# An antibody Fv against a dolphin galectin

A loop tryptophan, the kind galectins use to stack against galactose, marks this site on a galectin from Delphinidae. Around it lie more aromatic rings and a mix of acidic and basic side chains.

Target sequence: MPPVYTLPHKISPVNGFEVGTVLRIRGVVPKDAARFYINLLCSDDPDSDIVLHFNPRLDESSVVMNTWKCGEWGLEELGFGPAFQRGERFDMLIIAQKDGFQVVIGDEEYHHYRYRISPERAFRCEVGGDVQLEFVKLF

Starting Fv: VH: QVQLVQSGAEVKKPGASVKVSCKAFGYTFLNYRMHWVRQAPGQGLEWVGWINPGVGRTNYAQKFQGRVTMTRDTSISTAYMELSRLRSDDTAVYYCARLDDPDLPRNQRSYWGQGTMVTVSS VL: DIQMTQSPSSVSASVGDRVTIACRASQSVNSYLNWYQQRPGKAPQLLIYAASSLASGVPSRFSGSGSGTDFTLTINSLQPEDFATYYCQQARAEPLTFGGGTKLEIK

The two are predicted to dock like this:
């Protein structure tokens, strides 16, 4: 039985996201879900830079990915397709590669997000919104 | 700092089209969606839709599908909303607005243009 | 579509009074509920986001509460500048929808 997670769920990598670091997340998208998020944050501060904001939006049938830097959003990157569906389980990886995060969903490459902030500054991972987490781990 | 400046009032006959402009100042135009919201005289607020100026993607309320077209000119940081096949109940003030997305539940802000009155009369 | 119902449609009050305005959603919007203030002849301005968070520059006499379907805007110790129309707006799902508004008038 997977543990029950209280949201938002937070984990803190010891050295940030070095090349080769993998974040694995398994969960269920609730039947009434609108949106959920995975944030790779520089700190716990309310205005912390966000190295990667990964935001599945069931109400838009897309995934929005962006960076919050110095109080401003950057240019949106969009993912499409049925990677996340209401009432369905998902299993995903966020892999820190040399030049960006490789997002893998259900064993398929989904999106490569080039770094806008050094991944080594990502000292917090936060997962929240309309999601039921079953597993979150850094490798 | 952030400012949205809209084009002037328009008077149109039923069946015509109107195109309202909204010029953005004080922020990176490409990075934020631009919403359009209208308000009929003495009435409440009604969401028309948004445009993502970075890629030109749009989303319209179902009521306006087929009659509204939102575009932008990134070289002059200007968004446009065109409403066609006008009828008398389209008479309203049309606002452009930068509404921070609820996907970041902290430090949300909103910025609104001054409004553009569109009057549709026979 | 998520329908938003505000009550009352208008309120007469005096400077210094406490006023509450109710907003009900036709289905749960969790805490994705905003409040706007609109002064006559002006564009709306964000007052409260995420049900209870004050937008930048908003005086502490304003507060919001609620989650799910039932929400309240409270104004403590009304000031002359608070006489305006107030709208709730759900941000859970597009299309974004607004309440019908509550006009706050001087008594």
């Amino acid at each position: 039985m997977p543990p029950v997670y209280t949201l938002p769920h937070k984990i803190s990598p010891v050295n940030g996201f070095e090349v080769g670091t993998v974040l694995r997340i398994r969960g269920v998208v609730p039947k009434d879900a609108a949106r959920f998020y995975i944030n790779l944050l520089c700190s716990d501060d309310p205005d912390s830079d966000i190295v990667l904001h990964f935001n599945p939006r069931l109400d838009e049938s897309s995934v929005v990915m962006n960076t919050w830097k110095c109080g401003e959003w950057g240019l949106e990157e969009l993912g499409f397709g049925p990677a996340f569906q209401r009432g369905e389980r998902f299993d995903m990886l966020i892999i820190a590669q040399k030049d960006g995060f490789q997002v893998v969903i259900g064993d398929e490459e989904y999106h490569h997000y080039r770094y806008r902030i050094s991944p080594e500054r990502a000292f917090r991972c936060e997962v929240g919104g309309d999601v039921q987490l079953e597993f979150v781990k850094l490798f | 700092q952030v400012q949205l400046v809209q084009s002037g009032a328009e008077v149109k006959k039923p069946g015509a089209s109107v195109k309202v402009s909204c010029k953005a100042f004080g922020y990176t135009f490409l990075n934020y969606r631009m919403h359009w919201v209208r308000q009929a005289p003495g009435q409440g607020l009604e969401w028309v839709g948004w445009i993502n100026p970075g890629v030109g993607r749009t989303n319209y309320a179902q009521k306006f599908q087929g009659r509204v077209t939102m575009t932008r000119d990134t070289s002059i940081s200007t968004a446009y909303m065109e409403l066609s096949r006008l009828r008398s109940d389209d008479t309203a003030v049309y606002y452009c607005a930068r509404l921070d997305d609820p996907d970041l539940p902290r430090n949300q802000r909103s910025y609104w243009g001054q409004g553009t009155m569109v009057t549709v009369s026979s | 579509d998520i329908q938003m119902t505000q009550s009352p449609s208008s309120v007469s009050a005096s400077v210094g009074d406490r006023v509450t305005i109710a907003c009900r959603a036709s289905q749960s919007v969790n805490s994705y509920l905003n409040w706007y203030q609109q002064r006559p002849g002006k564009a709306p301005q964000l007052l409260i986001y995420a049900a209870s968070s004050l937008a930048s520059g908003v005086p502490s006499r304003f507060s919001g509460s609620g989650s799910g379907t039932d929400f309240t805007l409270t104004i403590n110790s009304l000031q002359p500048e608070d006489f305006a129309t107030y709208y709730c707006q759900q941000a859970r799902a597009e299309p974004l929808t607004f309440g019908g508004g509550t006009k706050l008038e001087i008594k």

All structures and binding effects here are computed rather than measured, and may be mistaken. Numbering runs sequentially along each chain. Antibody residues carry VH or VL, and all other numbered residues belong to the target. The baseline is the best design so far.

## VH p.Leu30Tyr

Does CDR-H1 accept a tyrosine here? The calculation strongly disfavors it. The leucine only grazes Leu75, and the candidate has no reliable pose, so contacts leave the penalty unexplained.

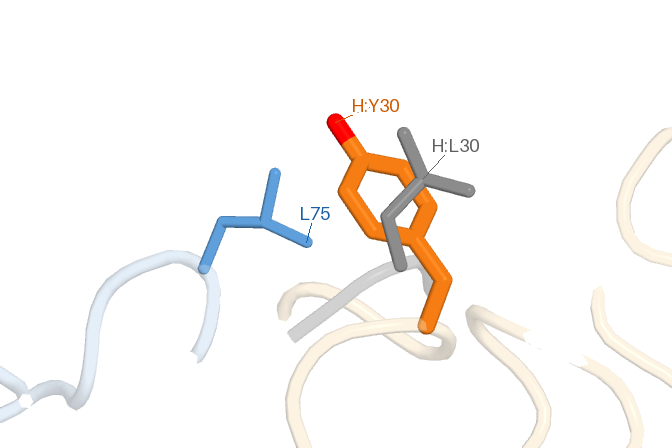
VH p.Leu30Tyr beside Leu75, with the old side chain gray, the new one orange and target residues blue. These views use one predicted model apiece and draw its polar contacts as dashes; the discussion ignores those that don't recur across predictions.

## VH p.Tyr32His and VL p.Asn30Asp

What follows from changing both CDR1 loops? The pair is strongly disfavored and cannot be placed with confidence. In the baseline, VH Tyr32 rests against Glu72 and Trp73 and hydrogen-bonds to the latter's backbone, while VL Asn30 bonds to Asp130. A smaller ring, an acid facing an acid, or both could be responsible.

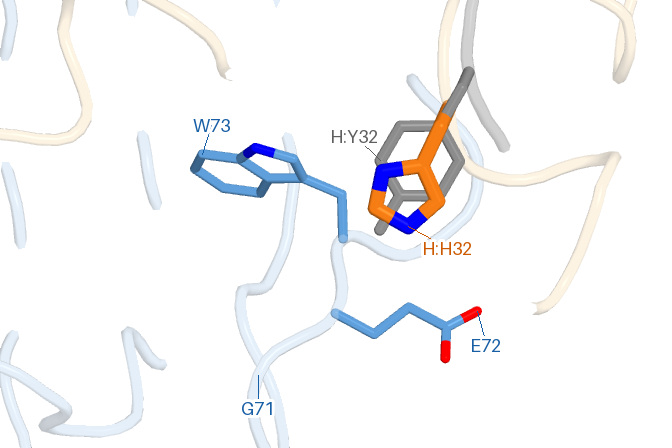
VH p.Tyr32His with Gly71, Glu72 and Trp73.

## VH p.Trp50Arg and VL p.Arg92Trp

Can tryptophan and arginine trade places? The calculation heavily disfavors the exchange and yields no dependable pose. VH Trp50 only brushes Glu60, whereas VL Arg92 forms a salt bridge with Asp130, bonds to the Asp32 backbone and lies against Ala34. Losing those contacts may matter, but neither substitution is tested alone.

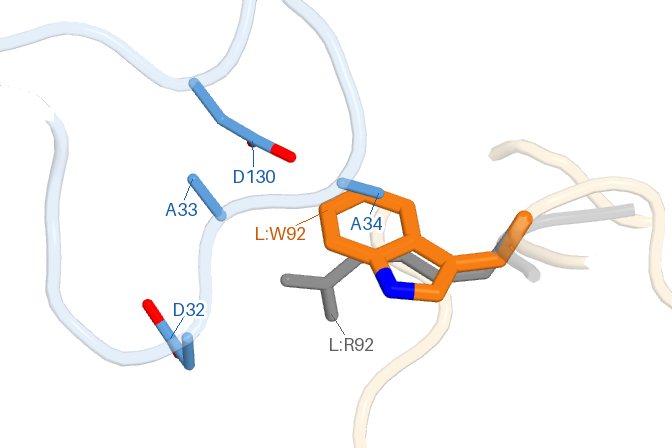
VL p.Arg92Trp, overlaid on the baseline pose, near Asp32, Ala34 and Asp130.

## VH p.Arg106Glu and VL p.Ala93Ser

How does a charge reversal fare alongside an added hydroxyl? This candidate is favored, and both substitutions enter the baseline. Either side chain at VH 106 leans on Pro46. The serine keeps alanine's faint contact with Asp59 and adds one with Ala34, while VH Asn107 loses its hydrogen bond to Asp47. These changes do not readily explain the gain.

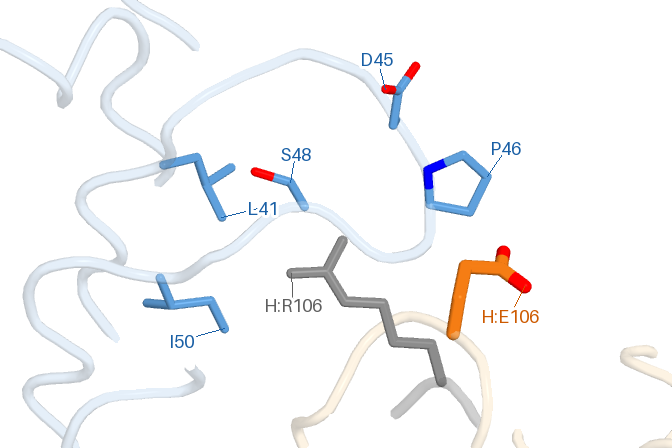
VH p.Arg106Glu near Asp45, Pro46 and Ser48.

## VH p.Arg57Lys

Does the kind of positive side chain matter in CDR-H2? Lysine is favored by the calculation and carried forward. Arginine sits against Leu78, while lysine only skims Glu60, Ser62 and Leu78. Its smaller tip may fit more easily, though no new strong contact appears.

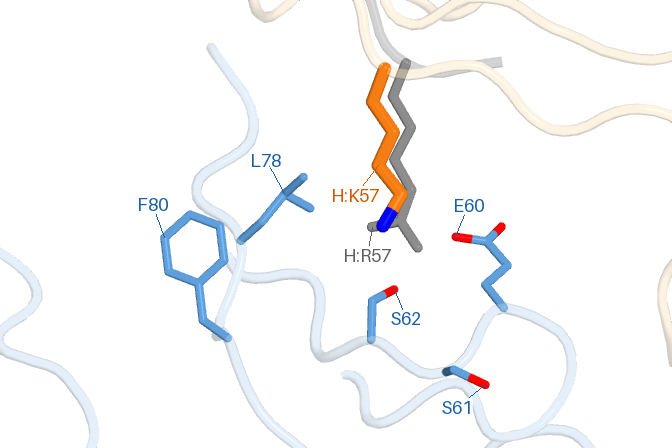
VH p.Arg57Lys among Glu60, Ser62, Leu78 and Phe80.

## VL p.Arg92Tyr

Can tyrosine stand in for this CDR-L3 arginine? It is strongly disfavored. Tyrosine still meets Ala34 and hydrogen-bonds to Asp130, but the salt bridge and the Asp32 backbone bond disappear, as does the bond from VL Asn30 to Asp130. That aspartate seems to prefer a positive partner.

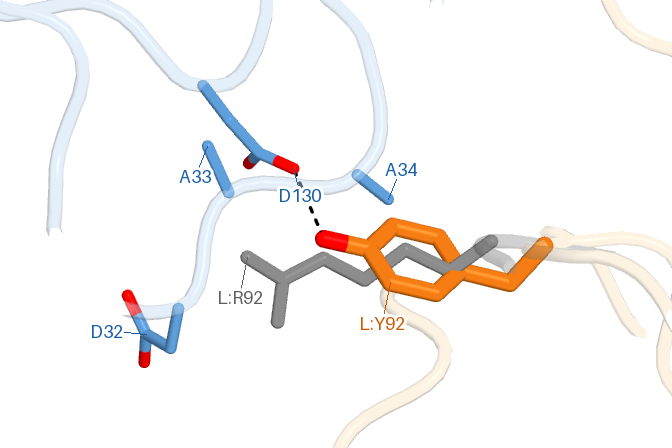
VL p.Arg92Tyr with Asp32, Ala34 and Asp130.

## VH p.Leu104Asn

What happens when this CDR-H3 leucine becomes polar? The calculation favors asparagine, which joins the baseline. It keeps leucine's packing against Trp68 and adds a hydrogen bond to Trp73, a plausible source of the gain. Nearby, VH Pro105 settles onto Ile50 and Trp68, VH Asp103 trades Tyr37 for His53, and VH Asp101 gives up its packing against Trp73.

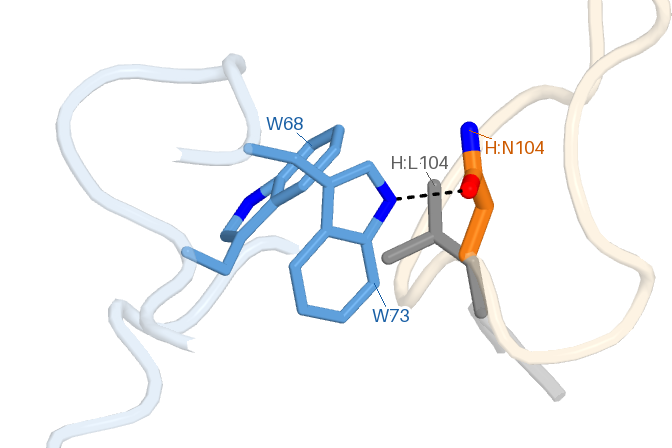
VH p.Leu104Asn beside Trp68 and Trp73.

## VH p.Arg33Asn

Does a neutral amide suit this CDR-H1 position? It is disfavored by a wide margin, with no trustworthy pose. Although the arginine lies near the target's like-charged Arg57, it forms salt bridges with Glu60 and Glu76. Those attractions probably outweigh the repulsion.

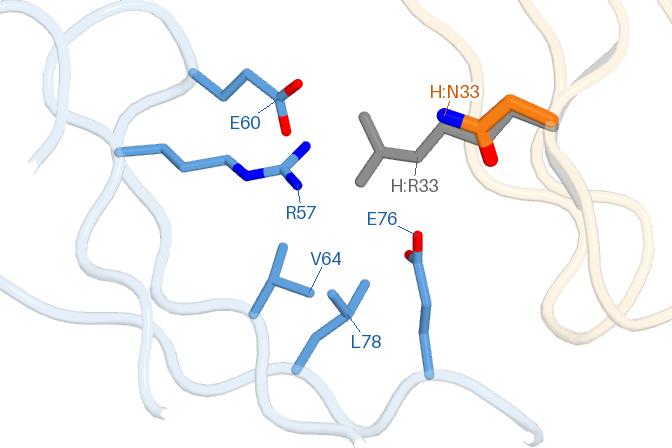
VH p.Arg33Asn, overlaid on the baseline pose, near target Arg57, Glu60 and Glu76.

## VH p.Asp101Tyr

How does a ring compare with this CDR-H3 acid? The calculation strongly disfavors tyrosine. Aspartate pairs with target Arg35 and Arg57, whereas the ring merely rests on Arg35. VL Tyr32 gains contacts with Ala34 and Asp130, but these apparently cannot offset the lost salt bridges and weakened CDR-H1 hydrogen bonding.

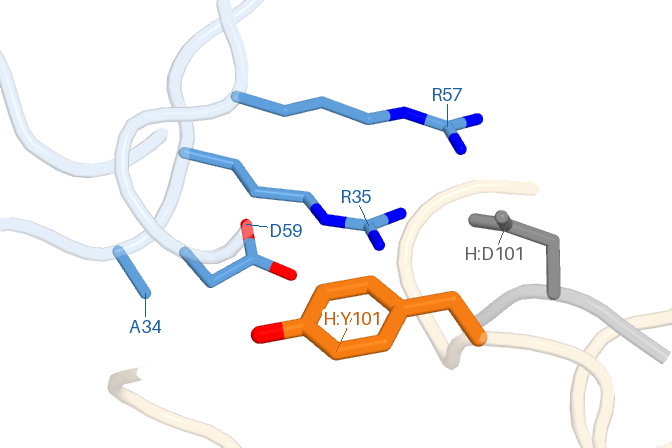
VH p.Asp101Tyr with target Arg35, Arg57 and Asp59.

## VH p.Asp103Ser and VL p.Glu94Lys

What if each CDR3 loop gives up an acid? The combination is heavily disfavored. VH Asp103 lies against His53, which serine hardly reaches. VL Glu94 pairs with Arg35 and makes a backbone hydrogen bond to Asp59, while lysine only grazes Asp59. CDR-H1 also loses bonds to Glu72 and Leu75. Either substitution could carry the penalty.

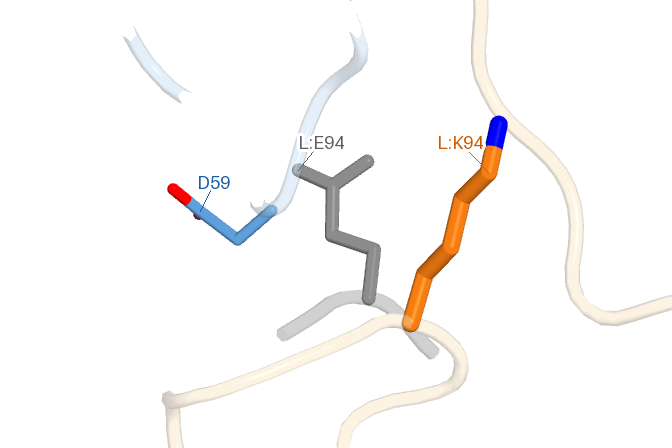
VL p.Glu94Lys beside Asp59, with the baseline overlaid on the new pose.

## VH p.Asp101Glu

Does the length of this acid matter? The calculation is essentially indifferent, and aspartate stays. Glutamate keeps both salt bridges, to target Arg35 and Arg57. Together with the tyrosine result, this suggests that charge counts for more than exact reach.

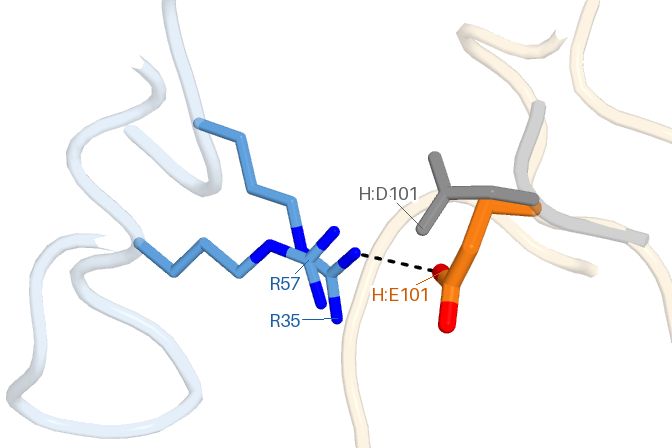
VH p.Asp101Glu with target Arg35 and Arg57.

## VH p.Pro105Tyr

What does tyrosine do in place of this CDR-H3 proline? It is strongly disfavored. New hydrogen bonds to Tyr37 and Glu126 replace proline's packing against Ile50 and Trp68, and VH Asn104 loses its bond to Trp73. Proline's compact, rigid ring may both fit the nonpolar surface and position its neighbor.

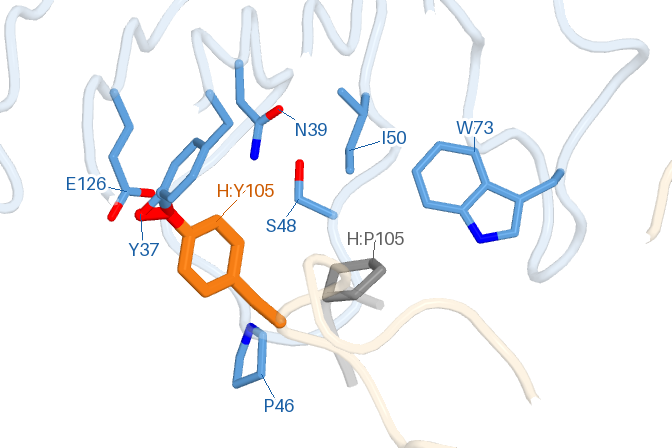
VH p.Pro105Tyr among Tyr37, Ile50, Trp73 and Glu126.

## VH p.Asn31Glu and VH p.Asn52Arg

Can charged side chains replace two amides? The calculation sharply disfavors the pair and leaves the pose uncertain. In the baseline, VH Asn31 hydrogen-bonds to the backbone of Trp73 and Leu75, and VH Asn52 to Glu76. Longer side chains may overshoot these partners, though the two effects cannot be separated.

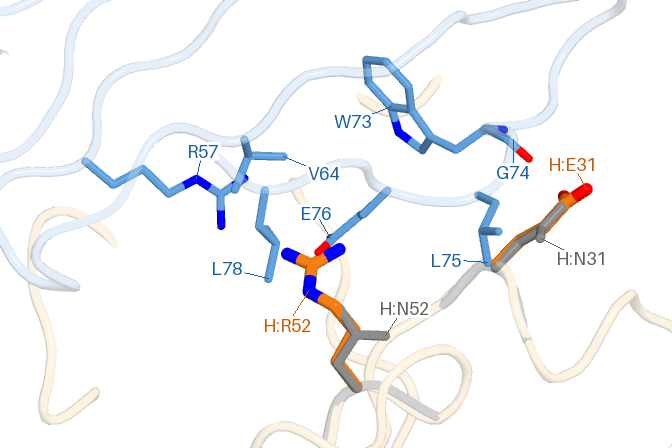
VH p.Asn31Glu and VH p.Asn52Arg, overlaid on the baseline pose, near Trp73, Leu75 and Glu76.

## VL p.Glu94Thr

How does a small neutral residue fare here? Threonine is neither favored nor disfavored, so glutamate remains. The Arg35 salt bridge goes, but so does the repulsion from Asp59 and Glu60. Threonine keeps the backbone hydrogen bond to Asp59 and adds another bond to it, so gains and losses plausibly cancel.

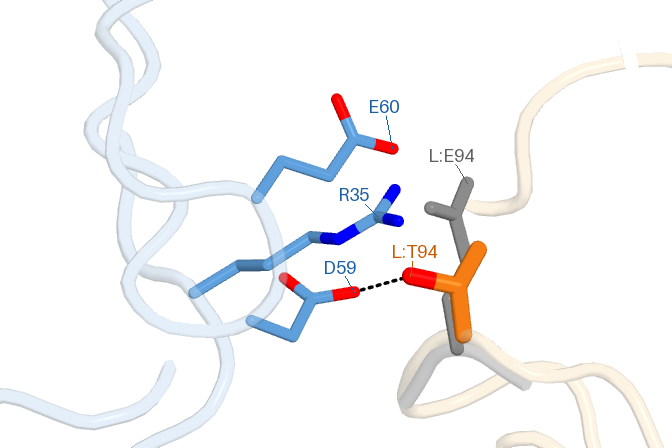
VL p.Glu94Thr with Arg35, Asp59 and Glu60.

## VH p.Glu106Arg

What if arginine returns to this position? It is disfavored, and glutamate is kept. Glutamate sits against like-charged Asp47, whereas arginine contacts Pro46 and Asp47 and bonds to the Pro46 backbone. However, VH Asn104 loses its Trp73 bond and VH Pro105 its packing against Ile50 and Trp68. A locally attractive contact may pull the loop out of position.

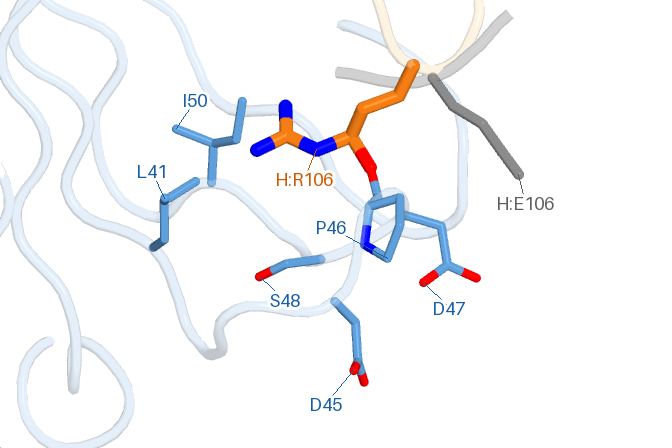
VH p.Glu106Arg near Pro46, Asp47 and Ile50.

## VH p.Asn31Ile and VH p.Asp103Gly

What comes of replacing two polar residues with isoleucine and glycine? The candidate is strongly disfavored, and its pose shifts. Isoleucine only brushes Pro46 instead of bonding to the Trp73 and Leu75 backbone, and glycine trades packing against His53 for glancing contacts. VH Asp101 also loses its bridge to target Arg57. Lost hydrogen bonds and a more flexible loop could each contribute.

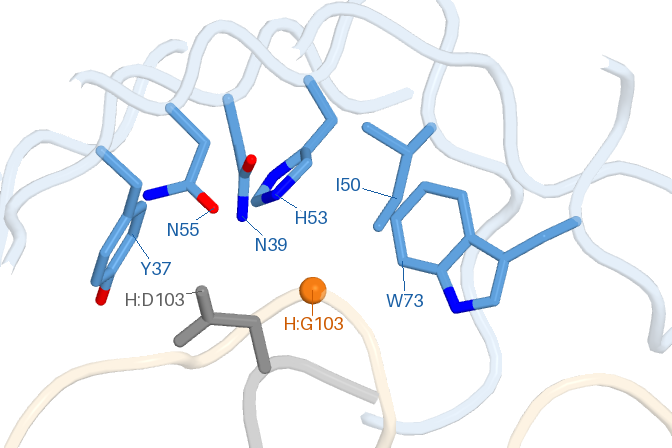
VH p.Asp103Gly among Tyr37, His53, Asn55 and Trp73.

## VH p.Arg57Lys, p.Leu104Asn and p.Arg106Glu with VL p.Ala93Ser

The best design overall carries these four substitutions. The calculation strongly favors it over the start and models its interface with confidence.

Final Fv: VH: QVQLVQSGAEVKKPGASVKVSCKAFGYTFLNYRMHWVRQAPGQGLEWVGWINPGVGKTNYAQKFQGRVTMTRDTSISTAYMELSRLRSDDTAVYYCARLDDPDNPENQRSYWGQGTMVTVSS VL: DIQMTQSPSSVSASVGDRVTIACRASQSVNSYLNWYQQRPGKAPQLLIYAASSLASGVPSRFSGSGSGTDFTLTINSLQPEDFATYYCQQARSEPLTFGGGTKLEIK

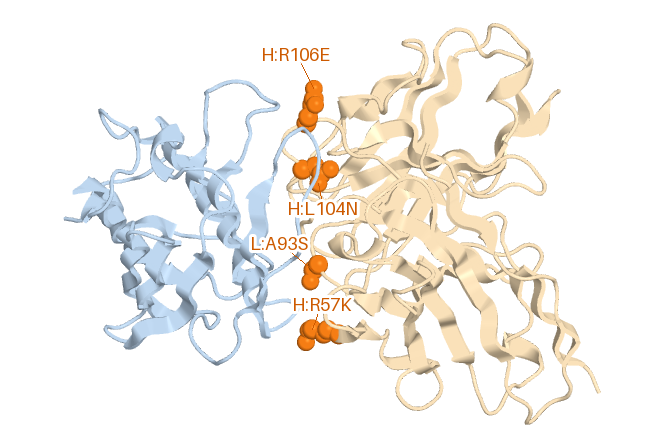
The final complex, with the target pale blue, the binder pale orange and side chains that differ from the start as orange spheres.

## What this galectin wants from a binder

The predictions favor matched charges at three anchors: either acid at VH 101 for target Arg35 and Arg57, arginine at VH 33 for Glu60 and Glu76, and arginine at VL 92 for Asp130.

Around Trp68 and Trp73, they favor compact side chains, with VH Asn104 supplying a hydrogen bond and VH Pro105 nonpolar packing. VH Asn31, VH Tyr32, VH Asn52, VH Asp103 and VL Asn30 add contacts that appear worth keeping, although the evidence comes only from paired substitutions. Glutamate at VH 106 and lysine at VH 57 are each preferred to arginine, while VL 94 accepts glutamate or threonine.

The predictions argue against neutralizing the anchors, placing tyrosine at VH 30 or VH 105, and gaining a hydrogen bond at the expense of CDR-H3's fit against the two tryptophans.